Mutations in a minibinder designed against ribosomal RNA large subunit methyltransferase H

The target is ribosomal RNA large subunit methyltransferase H from Lentisphaerota. The site comprises an exposed β-strand edge, the helix beside it and a few nearby side chains. All structures here are predicted, and every binding outcome is calculated from them, not measured.

Target sequence: MLIKVLVVGRLKDRAIQARCDEFAKWLGPYAKLEVQELPDSNVAKEGQAILKALERDRGAALVALSEEGKEFTSVKFAEVLGKFDRKVVFVIGGPYGLAPEIRAKADLLWSLSRLTFTHELARLLLFEQLFRAVNILHGGSYHNP

Starting binder, 83 residues: MKKLEYNYLVRTLEEEDEYPIYLSLSDGSMLEINLKDIPAEEIEDMFENTDDLEEIVKFIVENLPKSNPDYEKAKKLLAELQR

Structure prediction before any mutation:
């Protein structure tokens, strides 16, 4: 399974990068992770860059990360992820959020938490939740309800 | 024995013909290659068409100028993948 992440901004924190690498390693038997980093700017230009990148993923399911989105338990998120029958693209916006047209195009608007996180921490949390979800789907023991 | 593959790939669209990529490989090693001077559209087309590590690295070796500082890293990895 290939999971794609479109993110506005670069990952600069080495500790966060190391933790992302670790989750990706644990995901490796089940999925490959591809991240495309886009330049941060203003919300409108970021939206245009995201739309352009999505032209190459027209058949994919689009999950936009937004604090206004739906929240799920880990088990429910695993069920949602397992029901996608096609490529999935996750989108993480810059510090001022996602352009309205990106939120409108999303097949799912997903909130990791009602709390606000930096985009670097949001990427890390996404990687952990992806691993946890895949672990749940394959009967692993990482998730303790 | 499992084939070497990537777990995690990051590609960064930058200006000035820069296109850094980061590979976290299945053996725990990590590799950074800047695909400088390859047209970004050709890079994007390649990633649209494959997620196979050997195919990705073969594209890099075939298209990256030999003067690129990362050329030898890519060539070495390709040789390892074809062993």
């Amino acid at each position: 399974m290939l999971i794609k992440v479109l993110v506005v901004g670069r990952l600069k924190d080495r500790a966060i990068q190391a933790r992302c690498d670790e989750f990706a390693k644990w995901l490796g038997p089940y999925a490959k992770l591809e991240v495309q980093e886009l330049p941060d700017s203003n919300v409108a230009k970021e939206g245009q860059a995201i739309l352009k990148a999505l032209e190459r993923d027209r058949g994919a399911a689009l999950v936009a990360l937004s604090e206004e989105g739906k929240e799920f338990t880990s088990v429910k998120f695993a069920e949602v992820l397992g029901k996608f029958d096609r490529k999935v693209v996750f989108v993480i916006g810059g510090p001022y959020g996602l352009a309205p047209e990106i939120r409108a195009k999303a097949d799912l608007l997903w909130s990791l938490s009602r709390l606000t996180f930096t985009h670097e921490l949001a990427r890390l949390l996404l990687f952990e939740q992806l691993f946890r979800a895949v672990n749940i789907l394959h009967g692993g023991s990482y998730h303790n309800p | 024995m499992k084939k070497l593959e990537y777990n995690y790939l990051v590609r960064t669209l930058e200006e000035e013909d820069e296109y850094p990529i980061y590979l976290s490989l299945s053996d725990g090693s990590m590799l950074e290659i800047n695909l400088k001077d390859i047209p970004a559209e050709e890079i994007e087309d390649m990633f649209e068409n494959t997620d196979d590590l050997e195919e990705i690295v073969k594209f890099i070796v075939e298209n990256l100028p030999k003067s690129n500082p990362d050329y030898e890293k890519a060539k070495k990895l390709l040789a390892e993948l074809q062993r």

The binder's first strand pairs with the target's edge strand through backbone hydrogen bonds to V35 and E37. Binder Y8 and Y22 lie against the target helix that carries Q17 and D21, and acidic residues on the binder's first helix meet target R56. All mutations are in the binder. Each variant is made from, and compared with, the baseline, meaning the best design up to that point.

V10F replaces a first-strand valine that rests on target V35 and E37. It seems from the model that this variant binds less strongly than the baseline. Phenylalanine touches the same two residues, but binder N7, Y8 and T12 lose contact with target K25, F127 and R10, respectively. The larger ring probably disturbs the seating of the strand.

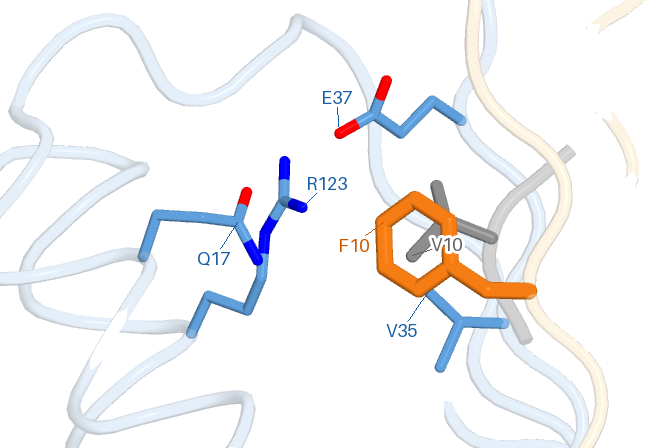
V10F beside target V35 and E37, with the old side chain in gray, the new one in orange and target residues in blue. Each close-up shows one of several predicted models, with close polar atoms joined by dashes; only those that persist from model to model count as bonds in the text.

L9V, R11L and E48Y are made together. In the first strand, L9 contacts target E34, while R11 forms a salt bridge with E34, hydrogen-bonds to target Q36 and lies near the like charge of target K4. Helix residue E48 pairs with target R56. The bottom line of the prediction is improved binding, and all three mutations enter the baseline. V9 and L11 preserve the backbone pairing, and Y48 only grazes target K32. Binder L13 now reaches target L38, E44 forms a salt bridge with target R56, and the F47 backbone bonds to target K32. Valine's preference for strands and relief of the repulsion from K4 may both help, but no single mutation can be credited.

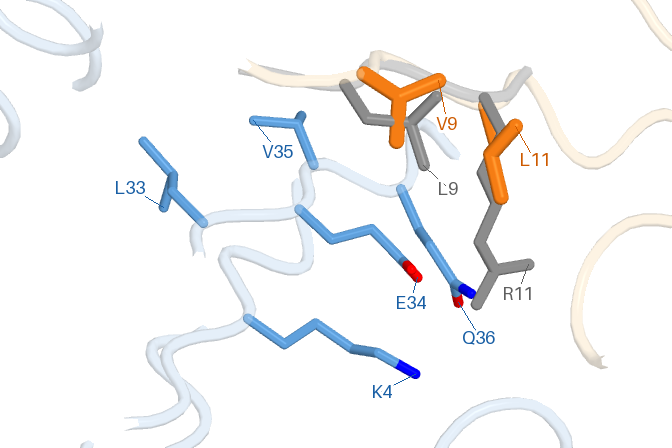
R11L and L9V with target K4, E34, V35 and Q36.

N7S, L13V and E32G alter three separate contacts. N7 lies against target K25; L13, just past the first strand, touches target Q36 and L38 and bonds to the E37 backbone; and third-strand E32 pairs with target R14. With these mutations, predicted binding weakens sharply. The model finds no reliable placement for the binder. Smaller side chains and a flexible glycine within a strand could each contribute.

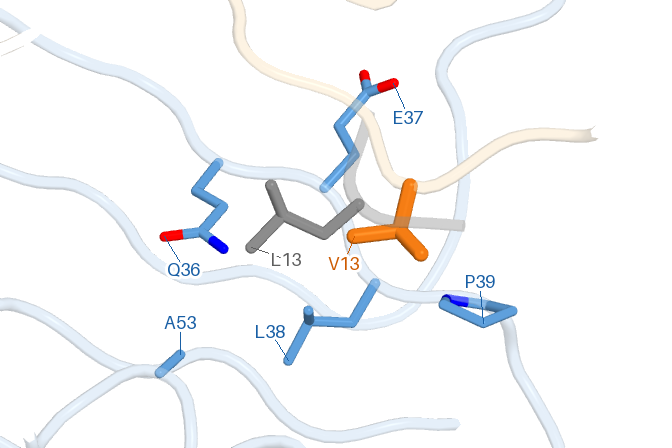
L13V with target Q36, E37, L38 and P39.

Y8I, E44G and D45R affect the first strand and first helix. Y8 hydrogen-bonds to target Q17 and D21 and nestles among A24, L33, V35 and F127, while binder E44 and D45 both pair with target R56. The calculations indicate that the combination strongly disfavors complex formation. No dependable pose emerges. Isoleucine cannot make tyrosine's side-chain hydrogen bonds, and a positive charge replaces two negative ones near R56, so there are several plausible causes.

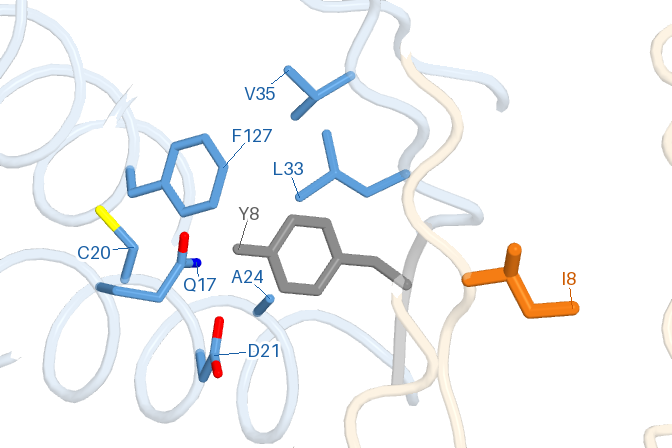
Y8I, laid onto the earlier design's pose, with target Q17, D21, A24, L33, V35 and F127.

S24P changes a second-strand serine that touches target D21. Against the baseline, it is predicted to give a much poorer binder. Proline makes no consistent target contact, and the pose shifts: binder N7 and V9 bond to the backbone of target L33, while Y8 leaves target V35 and Y22 leaves target Q17. Proline lacks a backbone NH and probably distorts the binder's sheet.

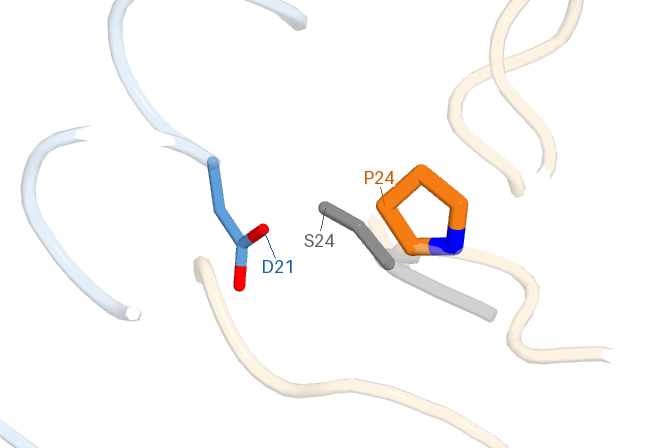
S24P beside target D21.

Y8V, T12R and S24Y revisit the tyrosine at the target helix and the serine by target D21, and also replace T12, which contacts target R10 and hydrogen-bonds to E37. The computed result is a large loss in affinity. V8 retains only target A24 and L33, R12 forms salt bridges with target D21 and E37, and Y24 meets target K25. The binder shifts, and L13 loses its backbone bond to target E37. The new charge pairs apparently cannot make up for the disrupted fit.

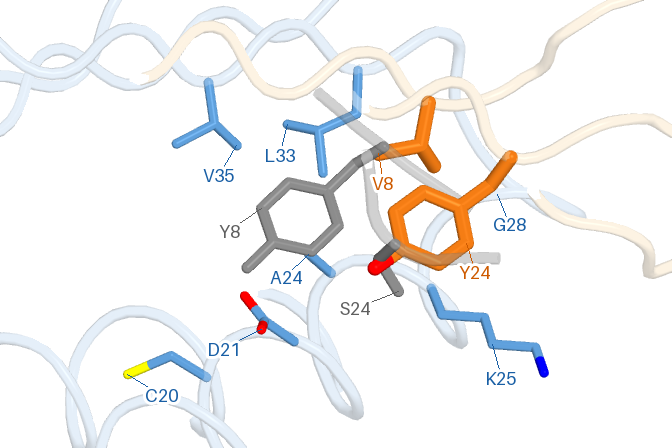
Y8V and S24Y with target D21, A24, K25, L33 and V35.

E44V, on its own, removes one of the helix's salt bridges to target R56. This variant appears to bind far less strongly than the baseline in the model. Valine scarcely reaches R56, and the pairing of binder E32 with target R14 also disappears. Loss of the charge is a likely cause, although valine is also less suited to a helix.

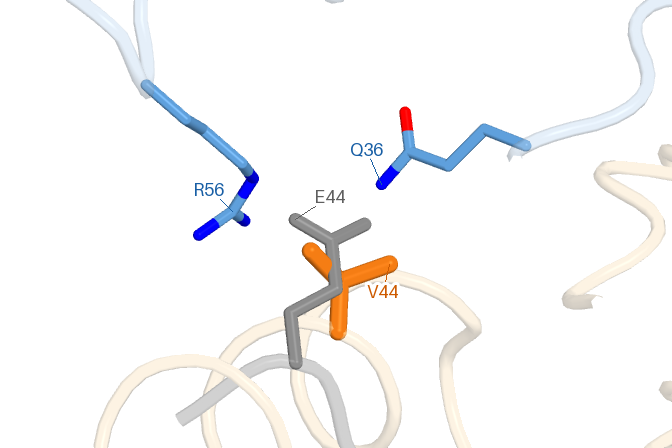
E44V with target Q36 and R56.

S24R places a long, positive side chain where serine touches target D21. The net prediction is much poorer binding. Arginine forms a salt bridge with D21 and contacts target Q17, but binder Y22 loses its hold on both, and N7 makes new contacts along the target helix. Arginine seems to gain its partners at the expense of Y22.

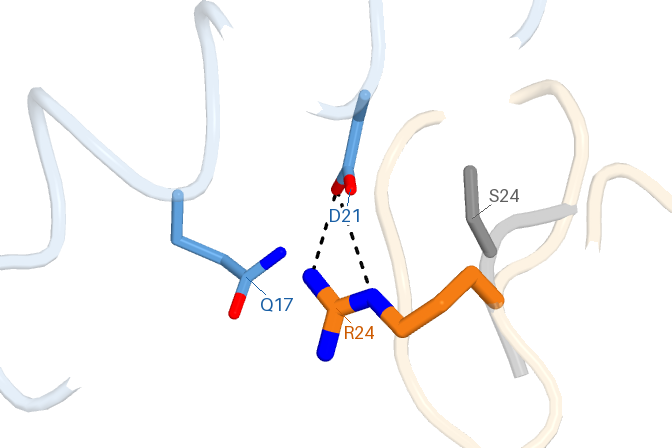
S24R with target Q17 and D21.

V10L lengthens the side chain resting on target V35 and E37 by one carbon. With V10L, modelled binding weakens greatly. The binder has no convincing pose. Together with V10F, this suggests that the position suits a compact, β-branched residue, although size alone does not explain why leucine fares worse than phenylalanine.

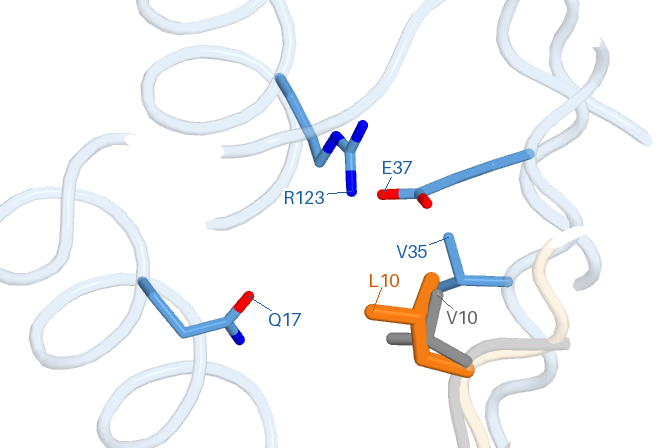
V10L with target Q17, V35, E37 and R123.

S24D introduces an acid at the serine next to target D21. By calculation, it strongly disfavors formation of the complex. The binder cannot be placed with confidence, plausibly because the two neighboring aspartates repel each other.

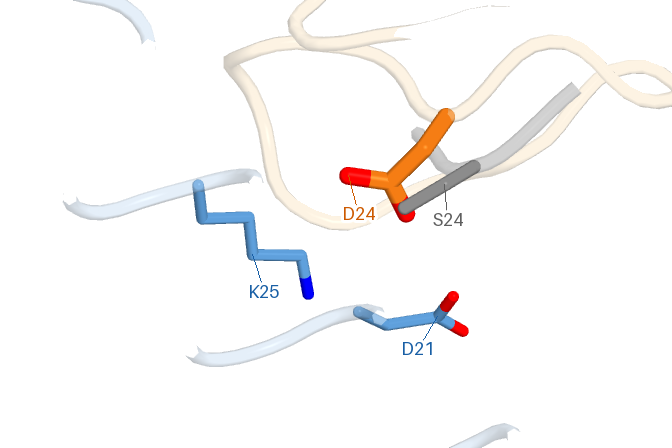
S24D with target D21 and K25.

D45Y replaces the helix's other salt-bridge partner for target R56. It is predicted to leave the binder much weaker than the baseline. Tyrosine finds no lasting target contact, and binder E44 moves near the like charge of target E34, although the T50 backbone gains a bond to target K32. As with E44V, the result suggests that acidic residues help position this helix.

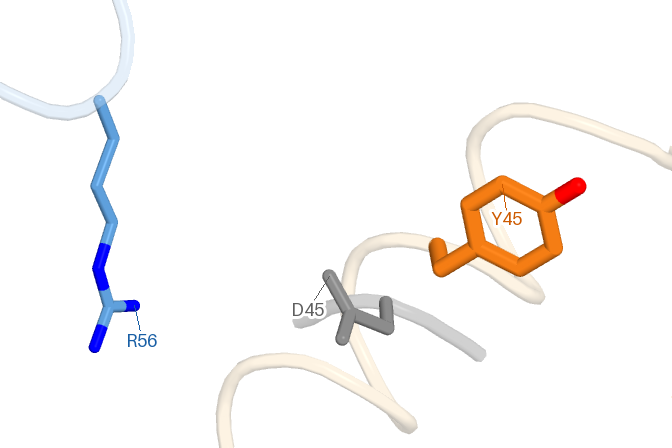
D45Y beside target R56.

L13F enlarges the loop residue that touches target Q36 and L38 and bonds to the E37 backbone. The model shows essentially no change in affinity, and the baseline stays. Phenylalanine keeps all these contacts, while binder E44 gains a hydrogen bond to target Q36 and approaches the like-charged E34. There seems to be room for a ring past the strand's end, but little benefit.

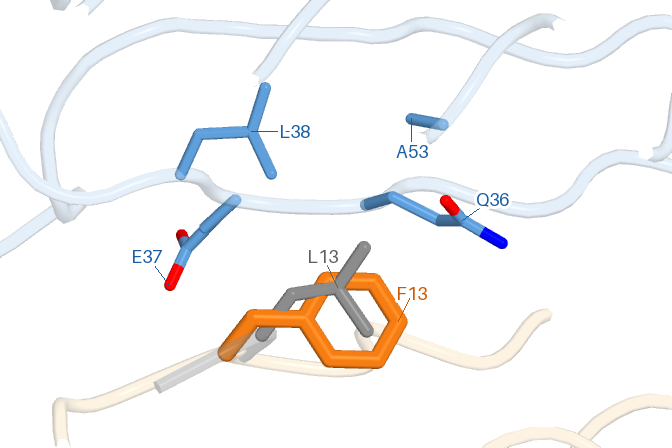
L13F with target Q36, E37 and L38.

L11H, E14D and S24P are combined. L11 pairs through its backbone with target V35 and E37, loop residue E14 brushes target R10, and S24 touches target D21. The variant seems, in the model, to bind much less strongly than the baseline. No credible pose is found. S24P is already damaging alone, so little can be concluded about the other two mutations.

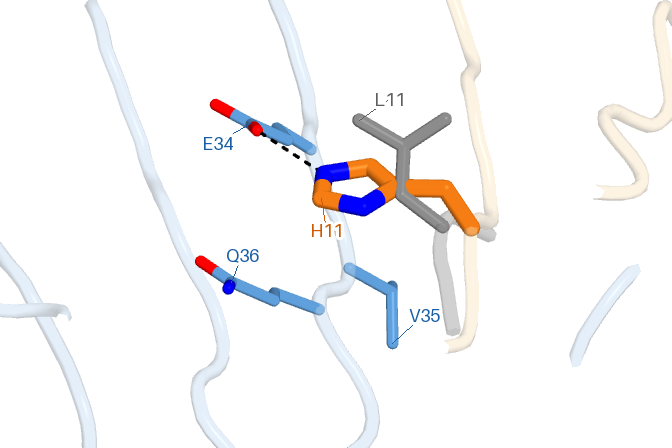
L11H with target E34, V35 and Q36.

N7D, P20L and S24K change the asparagine against target K25, a second-strand proline that grazes target R10, and the serine by target D21. Overall, predicted binding is about the same, and the mutations are not retained. D7 and L20 keep their predecessors' contacts, and K24 adds a salt bridge to D21. Binder L13 and F47 gain contacts with target P39 and E34, while binder S26, E32 and F47 lose polar links to target K25, R14 and K32. Gains and losses may cancel. Position 24 can thus accept lysine in this combination, perhaps because, unlike arginine, it leaves the Y22 contacts intact.

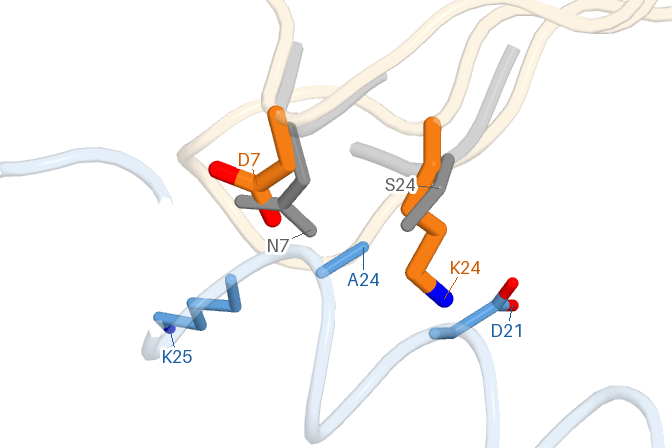
N7D and S24K with target D21, A24 and K25.

Y8F removes only the hydroxyl from the tyrosine that hydrogen-bonds to target Q17 and D21 and lies against target A24, L33, V35 and F127. With Y8F, computed binding falls steeply. The model no longer settles on a trustworthy pose. Because the ring is preserved, the hydroxyl's hydrogen bonds are probably central to anchoring the binder.

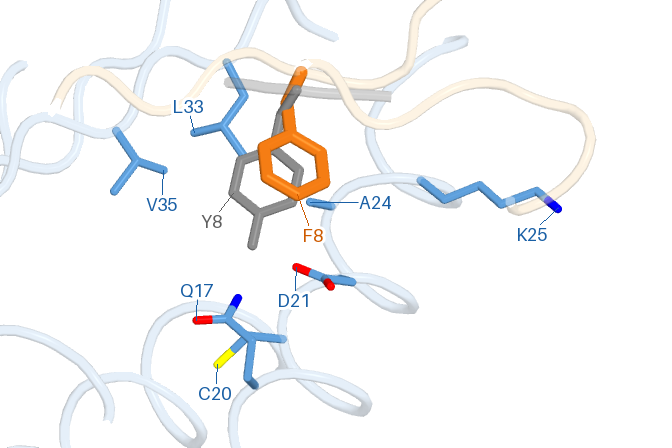
Y8F with target Q17, D21, A24, L33 and V35.

N7E puts a glutamate in place of the asparagine against target K25. The calculations indicate that it markedly disfavors the complex. Glutamate still touches K25 but forms no salt bridge, and the binder's S26 backbone loses its bond to that lysine. These contacts do not explain so large a loss, since the variant containing N7D loses the same bond and holds steady.

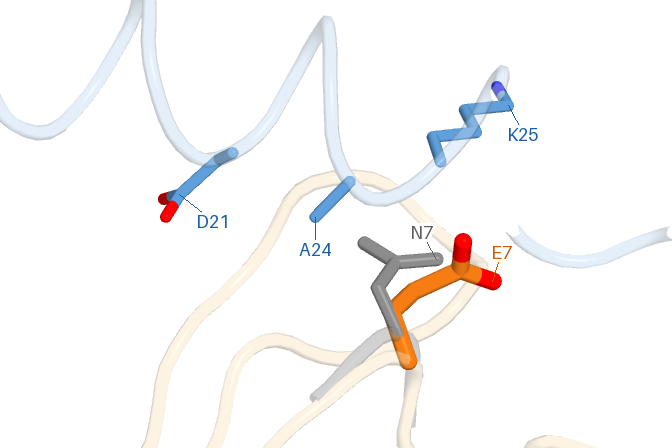
N7E with target D21, A24 and K25.

E14N neutralizes the loop glutamate that lightly touches target R10. It is predicted to leave binding about unchanged, and the baseline is kept. Asparagine brushes target P39 instead, and binder L11 gains a contact with target Q36. The charge at this peripheral position appears dispensable.

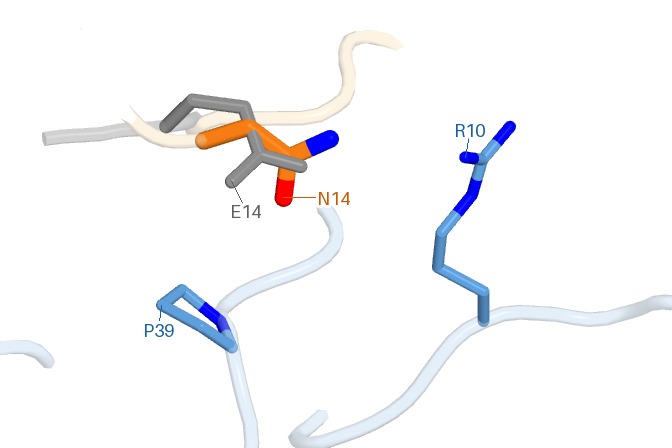
E14N with target R10 and P39.

D37G changes a binder loop aspartate that has no consistent target contact. The computed result is a gain in affinity, and the variant becomes the baseline. Glycine also stays clear of the target. Binder L11 gains a contact with target E34, and D51 loses a salt bridge to target K32. The contacts offer no clear explanation; an indirect effect on loop conformation is possible.

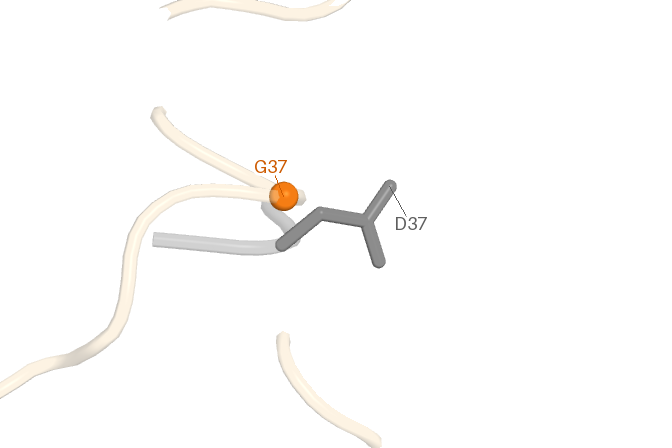
D37G, with no target residue close enough to be drawn.

The best design overall carries L9V, R11L, D37G and E48Y. It has a confidently modelled interface and is predicted to bind far better than the starting binder.

Final binder: MKKLEYNYVVLTLEEEDEYPIYLSLSDGSMLEINLKGIPAEEIEDMFYNTDDLEEIVKFIVENLPKSNPDYEKAKKLLAELQR

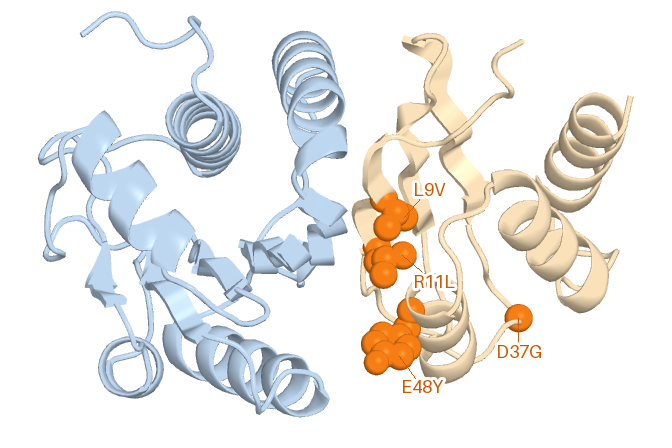
The whole final complex, with the target in pale blue, the binder in pale orange and side chains that differ from the start as orange spheres.

The predictions favor a binder whose residues 9 to 13 pair with the target's edge strand at V35 and E37. They favor tyrosine at position 8, with its ring against target A24, L33, V35 and F127 and its hydroxyl bonded to Q17 and D21, and a compact valine at position 10. Binder Y22 appears to need undisturbed access to target Q17 and D21, with serine at 24, or lysine in the one combination tested. Acids are preferred at 44 and 45 near target R56, although only D45 keeps that salt bridge in the final model. V9, L11 and Y48 are favored as a group, as is glycine at 37, while position 13 tolerates phenylalanine and position 14 asparagine. The models argue against removing the Y8 hydroxyl, enlarging V10, placing glutamate at 7, making 44 or 45 hydrophobic, and putting proline, aspartate or arginine at 24. They also suggest that a new salt bridge is no advantage when it displaces established contacts.